Interface edits in a minibinder designed against RNA pyrophosphohydrolase

The target was an RNA pyrophosphohydrolase from Alphaproteobacteria, or possibly one domain of it. Its site spanned helices, strands and loops, with charged, polar and hydrophobic side chains. The binder was a helical protein of 93 residues. All structures and binding outcomes described here came from computation, and none was measured.

Target sequence: MIKLYRPCVGAVIINQNNQIFLGERCGIKNSWQMPQGGIDLNESPQDAILREIEEEIGTNKIDVIKESANWHSYILPETILENVRQYWGNGVIGQRQKWFLCKFTGRDQDINLQTSHQEFFAYMWADKKTVMHYCINFKQEVYENILSEFGF

Starting binder sequence: MSEEEIEELIEEVFEPLRELEKIFFEIFKKENPDLSEEELEEARKSFRIAVESAERKVEARVRRNGGGGIEMYVDDLIDLALSLLFLIEQRRQ

The two are predicted to dock like this:
């Protein structure tokens, strides 16, 4: 069996106080996560994350500071795989994520979650402990590794 | 692609998103047999909102890319499936 990982991107967005952006997913109370998304056709990972940030939190006041050295992978739970594998290529078992450390250079009033592509109903600026508290189990290793890589 | 072809592709990708809603809501019901009708209806609304969010993202992506097959939107399916699984798992805790 060939094991495949779908590529996507994520962002550790920090404010002036070195706090990390978490968004609460629409329709999913207490599902707080760092922004992430897929990569469009002919789109670089960095262009993808900047597009995702503008679409999801409504601002382009973002400086990309650092790209993660490696792709970070996780395996999807079997509940996901057994119910969705007919919709994608054989052997897909997880996602590979390239991560970016980003500095938010605006003010909180520049954040607008009410976009046409609304992903988040609410946001907070959080410390690492809070980020890891809300992180779903199968993503915890990735979140820990990337936050550690970026100095948290 | 013509507008008609774009709209047809959007509906083709919407179909599996709505199927995920059905599948994962049935799992939710089986794991929570003691919920009241009011609690079950609240959960149904949460599932529907998550699916509608995914539908908006898919439509935007189809229109930006101008086409492709369903395999181009697998990440949207995965993201929704993870969101729906999160709704199921937060009740287990």

In each round, a script edited the best binder so far, called the parent sequence, and the variant was compared with that parent.

Round 1 combined p.Asn65His in helix 2 with p.Asp79Tyr and p.Ala81Ile in helix 3, and computed binding went down sharply. In the parent, Asn65 had rested on target Asp40, Asp79 had grazed target Arg25 and Gln36, and Ala81 had met target Ile80. The larger side chains may have crowded the interface, but the variant could not be placed reliably, leaving the cause uncertain.

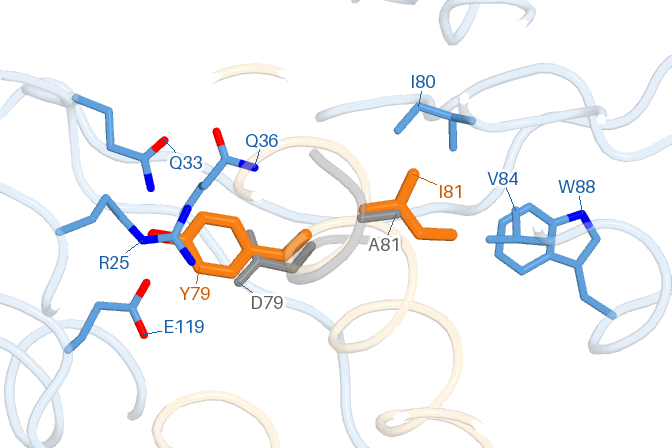
Edits p.Asp79Tyr and p.Ala81Ile, overlaid on the parent's pose near target Arg25, Gln36 and Ile80, with old side chains gray, new ones orange and target residues blue. Only one of the repeated predictions is pictured each time, with dashes for its possible hydrogen bonds; the text counts only contacts that most of the models share.

Round 2 introduced p.Ile49Leu, p.Ser53Asn and p.Leu77Lys, with a neutral predicted effect. In helix 2, Leu49 kept target Gly27 but lost Cys26 and Phe121, while position 53 moved its hydrogen bond from the backbone of target Gln118 to that of Cys26. In helix 3, Lys77 only brushed target Tyr87 and Trp88, where leucine had packed. New contacts from helix 1 to those rings may have compensated. The parent sequence was retained.

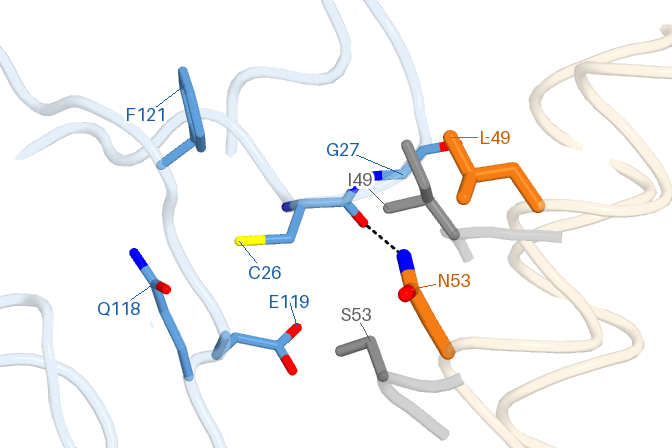
Edits p.Ile49Leu and p.Ser53Asn beside target Cys26, Gly27, Gln118 and Phe121.

In round 3, p.Asp79Gln and p.Ser83Asp, both in helix 3, gave a predicted gain. Gln79 packed against target Arg25 and hydrogen-bonded to Gln36, residues the shorter aspartate had hardly reached. Asp83 replaced serine's hydrogen bond to target Arg25 with a salt bridge. The pair plausibly put the negative charge in a better place to meet that arginine, and both edits entered the parent sequence.

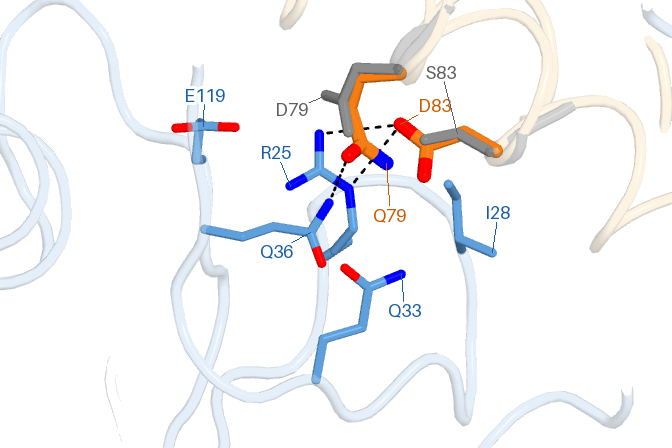
Edits p.Ser83Asp and p.Asp79Gln with target Arg25, Ile28, Gln33 and Gln36.

The edits of round 4, p.Arg64Gln, p.Leu87Ile and p.Glu89Arg, were computed to be unfavorable. Arg64 in helix 2 had formed salt bridges with target Asp40 and Glu55, whereas glutamine offered only a hydrogen bond to target His117. In helix 3, Ile87 preserved the contact with target Ile28, and Arg89 found no lasting partner. Weaker charge pairing was a likely, though unisolated, cause.

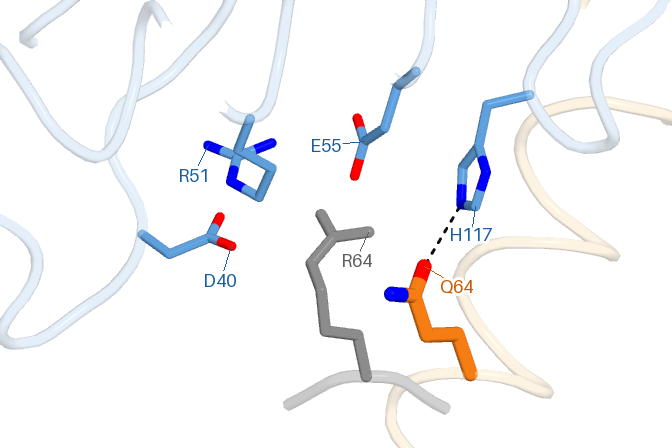
Edit p.Arg64Gln among target Asp40, Arg51, Glu55 and His117.

Round 5 paired p.Arg61Tyr with p.Val74Arg and produced a large predicted loss. Tyr61 in helix 2 lay against target Arg6 and Asp40, without arginine's salt bridge to the latter. Val74 in helix 3 had packed against target Arg6 and Trp88, but its replacement turned to target Tyr5. A long cation probably suited this snug position beside another arginine poorly, although either edit could have been responsible.

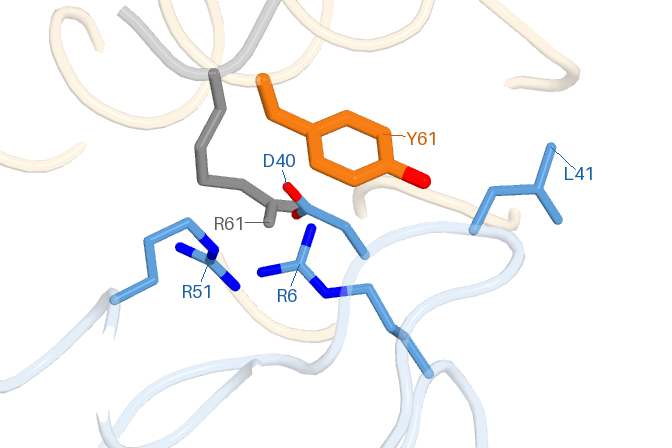
Edit p.Arg61Tyr near target Arg6, Asp40, Leu41 and Arg51.

With p.Ile49Phe alone in round 6, computed binding went down. The ring touched target Cys26 as well as Gly27, which isoleucine already met, but the binder's Ser53 lost its hydrogen bond to the target Gln118 backbone and Asp75 left target Gly38. The added bulk may have displaced the binder slightly from these loops.

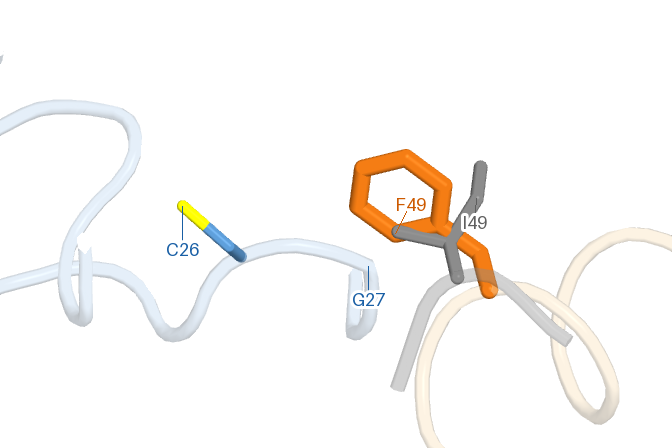
Edit p.Ile49Phe against target Cys26 and Gly27.

Round 7 tested p.Pro16Leu, p.Arg61Glu and p.Phe86Tyr, and the predicted effect was strongly negative. Leu16 in helix 1 lost proline's contact with target Tyr87. Glu61 traded target Asp40 for a salt bridge with Arg6, but sat near Glu52, where repulsion may have been costly. Tyr86 in helix 3 kept phenylalanine's packing and added a hydrogen bond to the target Asn30 backbone, making it the least obvious culprit.

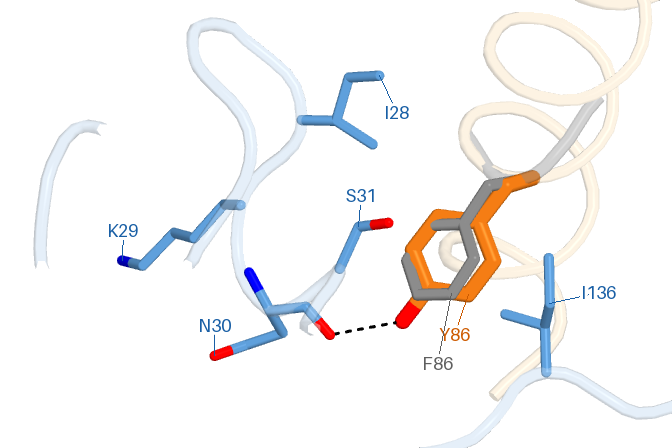
Edit p.Phe86Tyr with target Ile28, Lys29, Asn30, Ser31 and Ile136.

The single edit of round 8, p.Phe24Val in helix 1, brought a predicted loss. Phenylalanine had covered Thr79, Ile80 and Asn83 on a target helix, whereas valine scarcely reached Ile80. Helix 3 gained some contacts but lost the salt bridge from Asp75 to target Arg6. Valine was apparently too small to cover this surface.

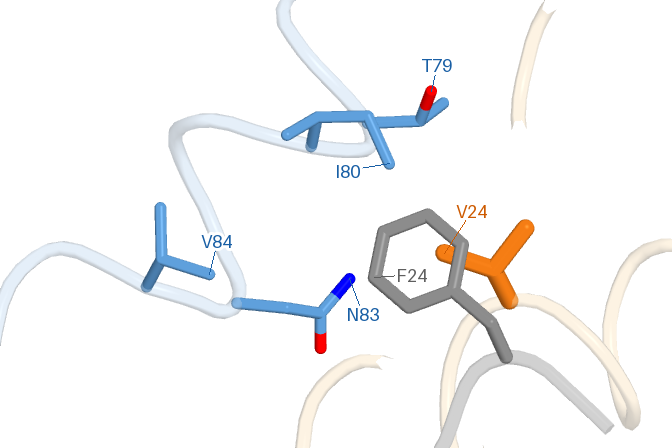
Edit p.Phe24Val facing target Thr79, Ile80, Asn83 and Val84.

Round 9 made only p.Leu82Glu in helix 3, and computed binding went up. Glutamate preserved leucine's packing against target Leu76, Ile80 and Phe138, while adding a hydrogen bond to target Tyr74 and a salt bridge to Lys139. The pocket thus seemed to suit a hydrocarbon stem with an acidic tip, whose polar partners could offset the cost of shedding water. Glu82 joined the parent sequence.

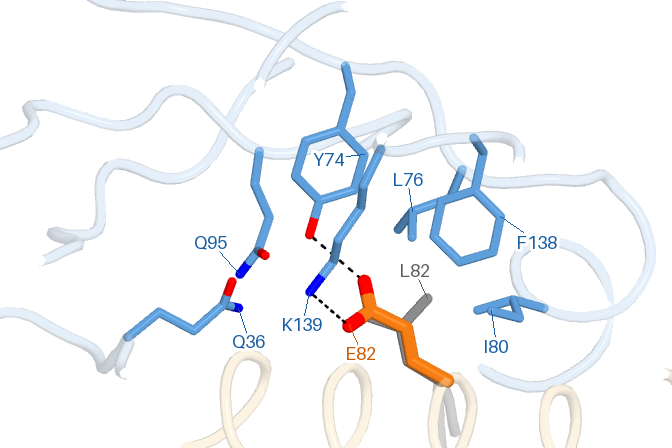
Edit p.Leu82Glu among target Tyr74, Leu76, Ile80, Phe138 and Lys139.

In round 10, p.Arg61Ile with p.Met72Val was computed to be unfavorable. Ile61 gave up the salt bridge to target Asp40 and made no stable contact, while Val72 in helix 3 packed against target Leu41, which methionine had only skimmed. Both new residues branch at the beta carbon, which tends to destabilize helices, but the contacts alone did not settle the cause.

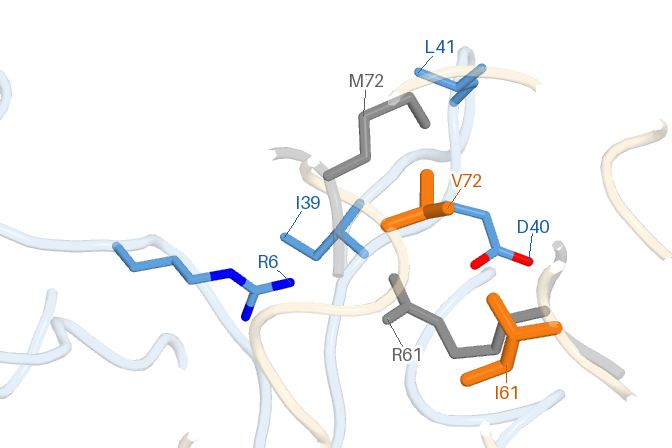
Edits p.Met72Val and p.Arg61Ile near target Arg6, Asp40 and Leu41.

Round 11 placed p.Leu77Val and p.Ala81Val in helix 3, with a negative predicted effect. Position 77 shifted from target Tyr87 to Trp88. Val81 only grazed target Leu76, Ile80 and Val84, whereas alanine had packed on Ile80. The binder's Phe24, Ile49 and Ala50 also lost contacts, suggesting that the valines altered how it sat on the target.

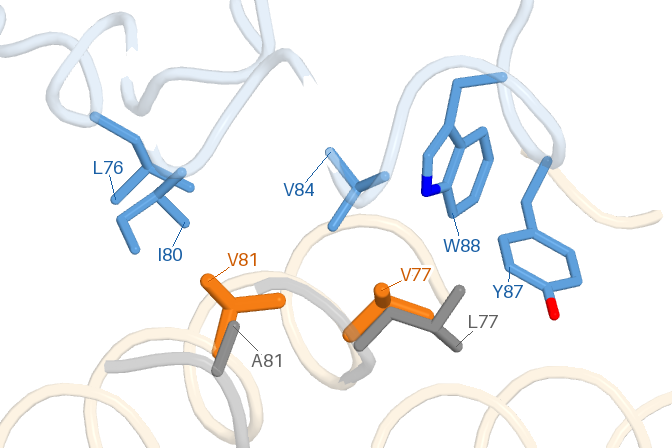
Edits p.Ala81Val and p.Leu77Val beside target Ile80, Val84, Tyr87 and Trp88.

Round 12 combined p.Arg61Asn and p.Asn65His, and computed binding stayed about level. Asn61 exchanged the salt bridge to target Asp40 for a hydrogen bond to His117, and His65 lost asparagine's already faint contact with Asp40. This end of helix 2 appeared to tolerate some change, and the parent sequence stood.

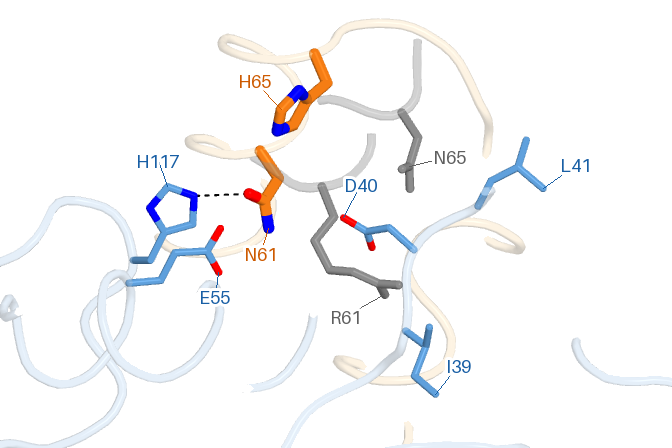
Edits p.Arg61Asn and p.Asn65His near target Asp40, Glu55 and His117.

Round 13 brought together p.Pro16Ile, p.Ala60Arg and p.Leu84Met for a predicted gain. Arg60 in helix 2 kept alanine's contact with target His117 and extended to a salt bridge with Glu55. Ile16 met target Tyr87 as proline had, and position 84 made no persistent contact before or after. The binder's Ser46 and Arg56 gained hydrogen bonds to the target backbone. The new charge pair was the most evident explanation, though untested alone, and all three edits were carried forward.

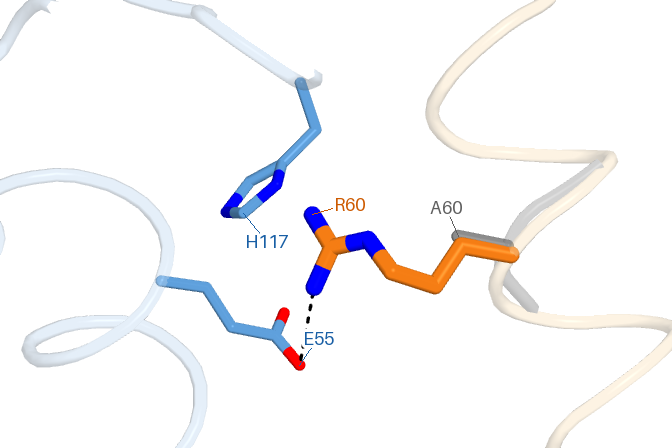
Edit p.Ala60Arg with target Glu55 and His117.

In round 14, p.Arg61Trp, p.Arg64Lys and p.Gln90Asn were computed to be highly unfavorable. Trp61 hardly touched target Asp40, arginine's former partner. Lys64 kept the positive charge yet lost the salt bridges to target Asp40 and Glu55, perhaps because it lacked arginine's reach and broad guanidinium group. The shorter Asn90, late in helix 3, no longer bonded to the target Lys29 backbone. Any of these changes could have contributed.

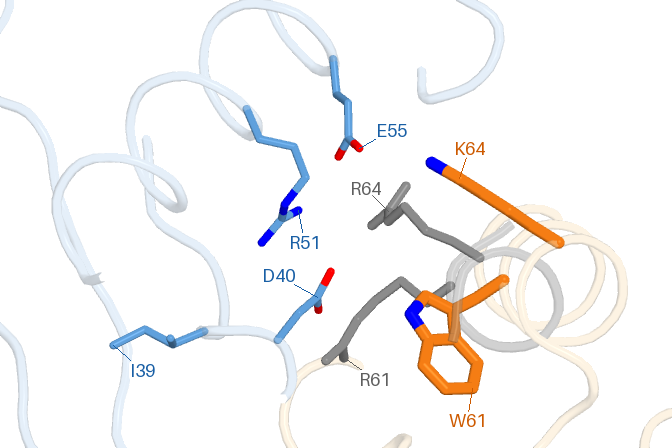
Edits p.Arg64Lys and p.Arg61Trp near target Asp40, Arg51 and Glu55.

Round 15 tried p.Val74Leu, with essentially no predicted change. Leucine maintained valine's packing against target Tyr87 and Trp88 and also touched Arg6. The position seemed to accept either aliphatic residue, and the parent sequence kept valine.

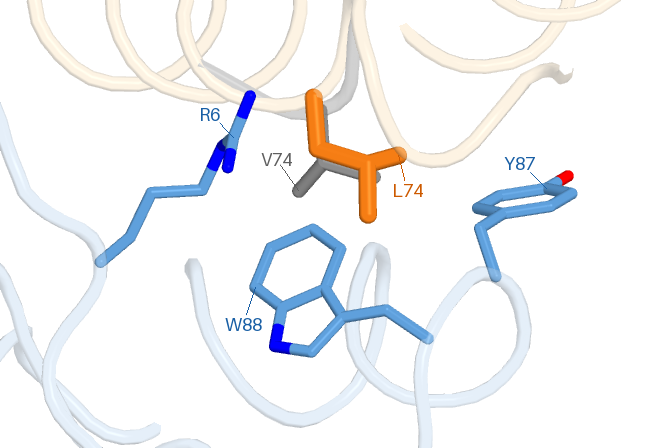
Edit p.Val74Leu against target Arg6, Tyr87 and Trp88.

For p.Ser53Ala, p.Leu87Tyr and p.Glu89Gln in round 16, the predicted effect was positive. Ala53 gave up serine's hydrogen bond to the target Gln118 backbone. The binder's Tyr87 packed against target Ile28 as leucine had, and Gln89 settled onto target Ile136, which glutamate had only brushed. The binder's Gln79 and Asp83 also gained hydrogen bonds to target Gln33. Helix 3 may have seated better, though no single edit could be credited. All three passed into the parent sequence.

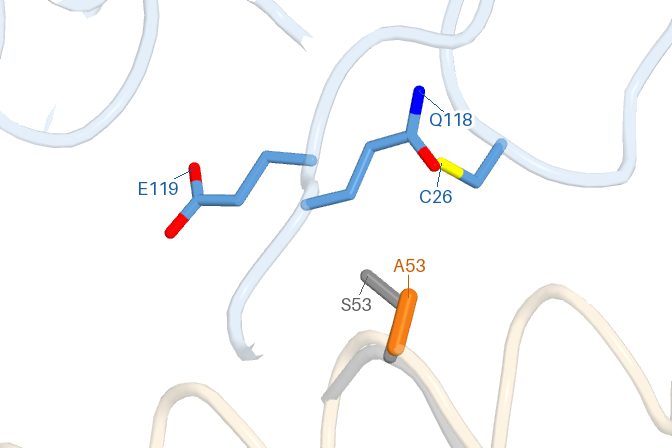
Edit p.Ser53Ala near target Cys26, Gln118 and Glu119.

Round 17 isolated p.Arg61Ala, which was computed to be neutral and was not kept. The salt bridge to target Asp40 vanished, along with some helix 3 contacts, and alanine touched nothing steadily. That bridge therefore appeared dispensable, so the earlier predicted losses involving position 61 more likely arose from the incoming side chains or their companion edits.

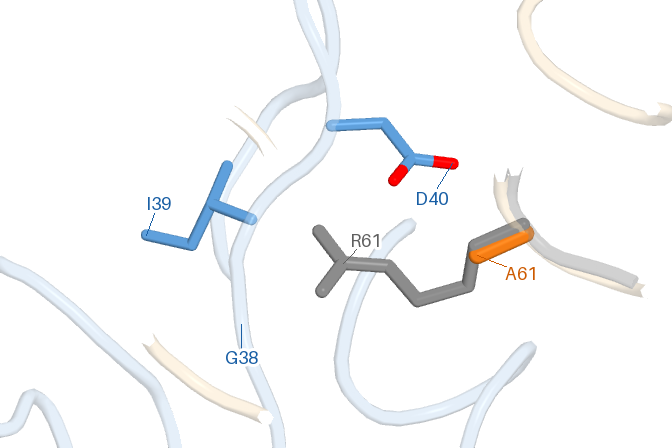
Edit p.Arg61Ala beside target Gly38, Ile39 and Asp40.

Round 18 applied p.Asn65Gln, p.Glu82Met and p.Asp83Lys, and computed binding went down steeply. Gln65 stayed against target Asp40 but moved its hydrogen bond to the Leu41 backbone. Met82 retained the hydrophobic packing without glutamate's bonds to target Tyr74 and Lys139. Lys83 bonded to the target Cys26 backbone but put a positive charge against Arg25, aspartate's former partner. Removing both acids probably drove the decline, in keeping with rounds 3 and 9.

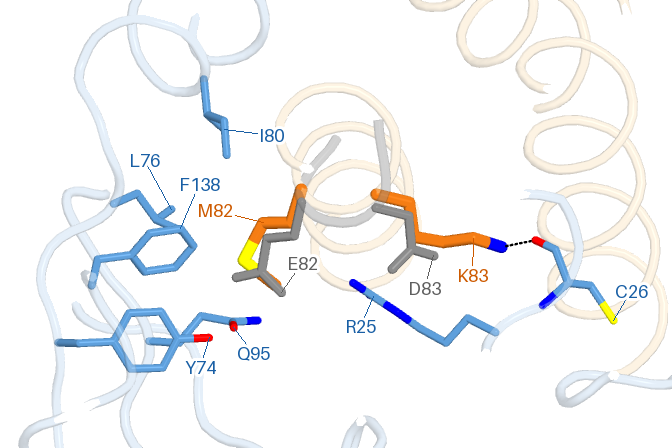
Edits p.Glu82Met and p.Asp83Lys with target Arg25, Cys26, Tyr74, Leu76 and Phe138.

The best design was thus the round 16 variant, carrying p.Pro16Ile, p.Ser53Ala, p.Ala60Arg, p.Asp79Gln, p.Leu82Glu, p.Ser83Asp, p.Leu84Met, p.Leu87Tyr and p.Glu89Gln. It showed a large predicted gain over the starting binder, with a confidently modelled interface.

Final binder sequence: MSEEEIEELIEEVFEILRELEKIFFEIFKKENPDLSEEELEEARKSFRIAVEAAERKVERRVRRNGGGGIEMYVDDLIQLAEDMLFYIQQRRQ

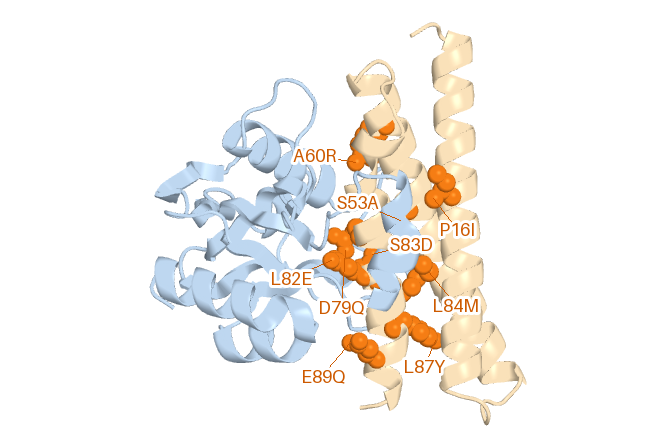
The final complex, with the target pale blue, the binder pale orange and side chains differing from the start as orange spheres.

Overall, the predictions favored a binder that matched the target's charges locally. On helix 3, they favored glutamate at 82 for target Tyr74 and Lys139, and aspartate at 83 with glutamine at 79 for target Arg25, Gln33 and Gln36. On helix 2, they favored arginines at 60 and 64 facing the target's acidic Asp40, Glu55 and Glu119, while position 61 tolerated alanine or asparagine. Against the target surface running from Thr79 to Trp88, they favored a large hydrophobic residue such as phenylalanine at binder position 24, valine or leucine at 74, and retention of Leu77 and Ala81.

The clearest changes to avoid were shrinking the binder's Phe24 and enlarging Ile49 to phenylalanine. Combined edits also argued, less directly, against positive charge at binder positions 74 and 83, aromatic or acidic residues at 61, beta-branched residues at 81, and replacement of Arg64, even by lysine.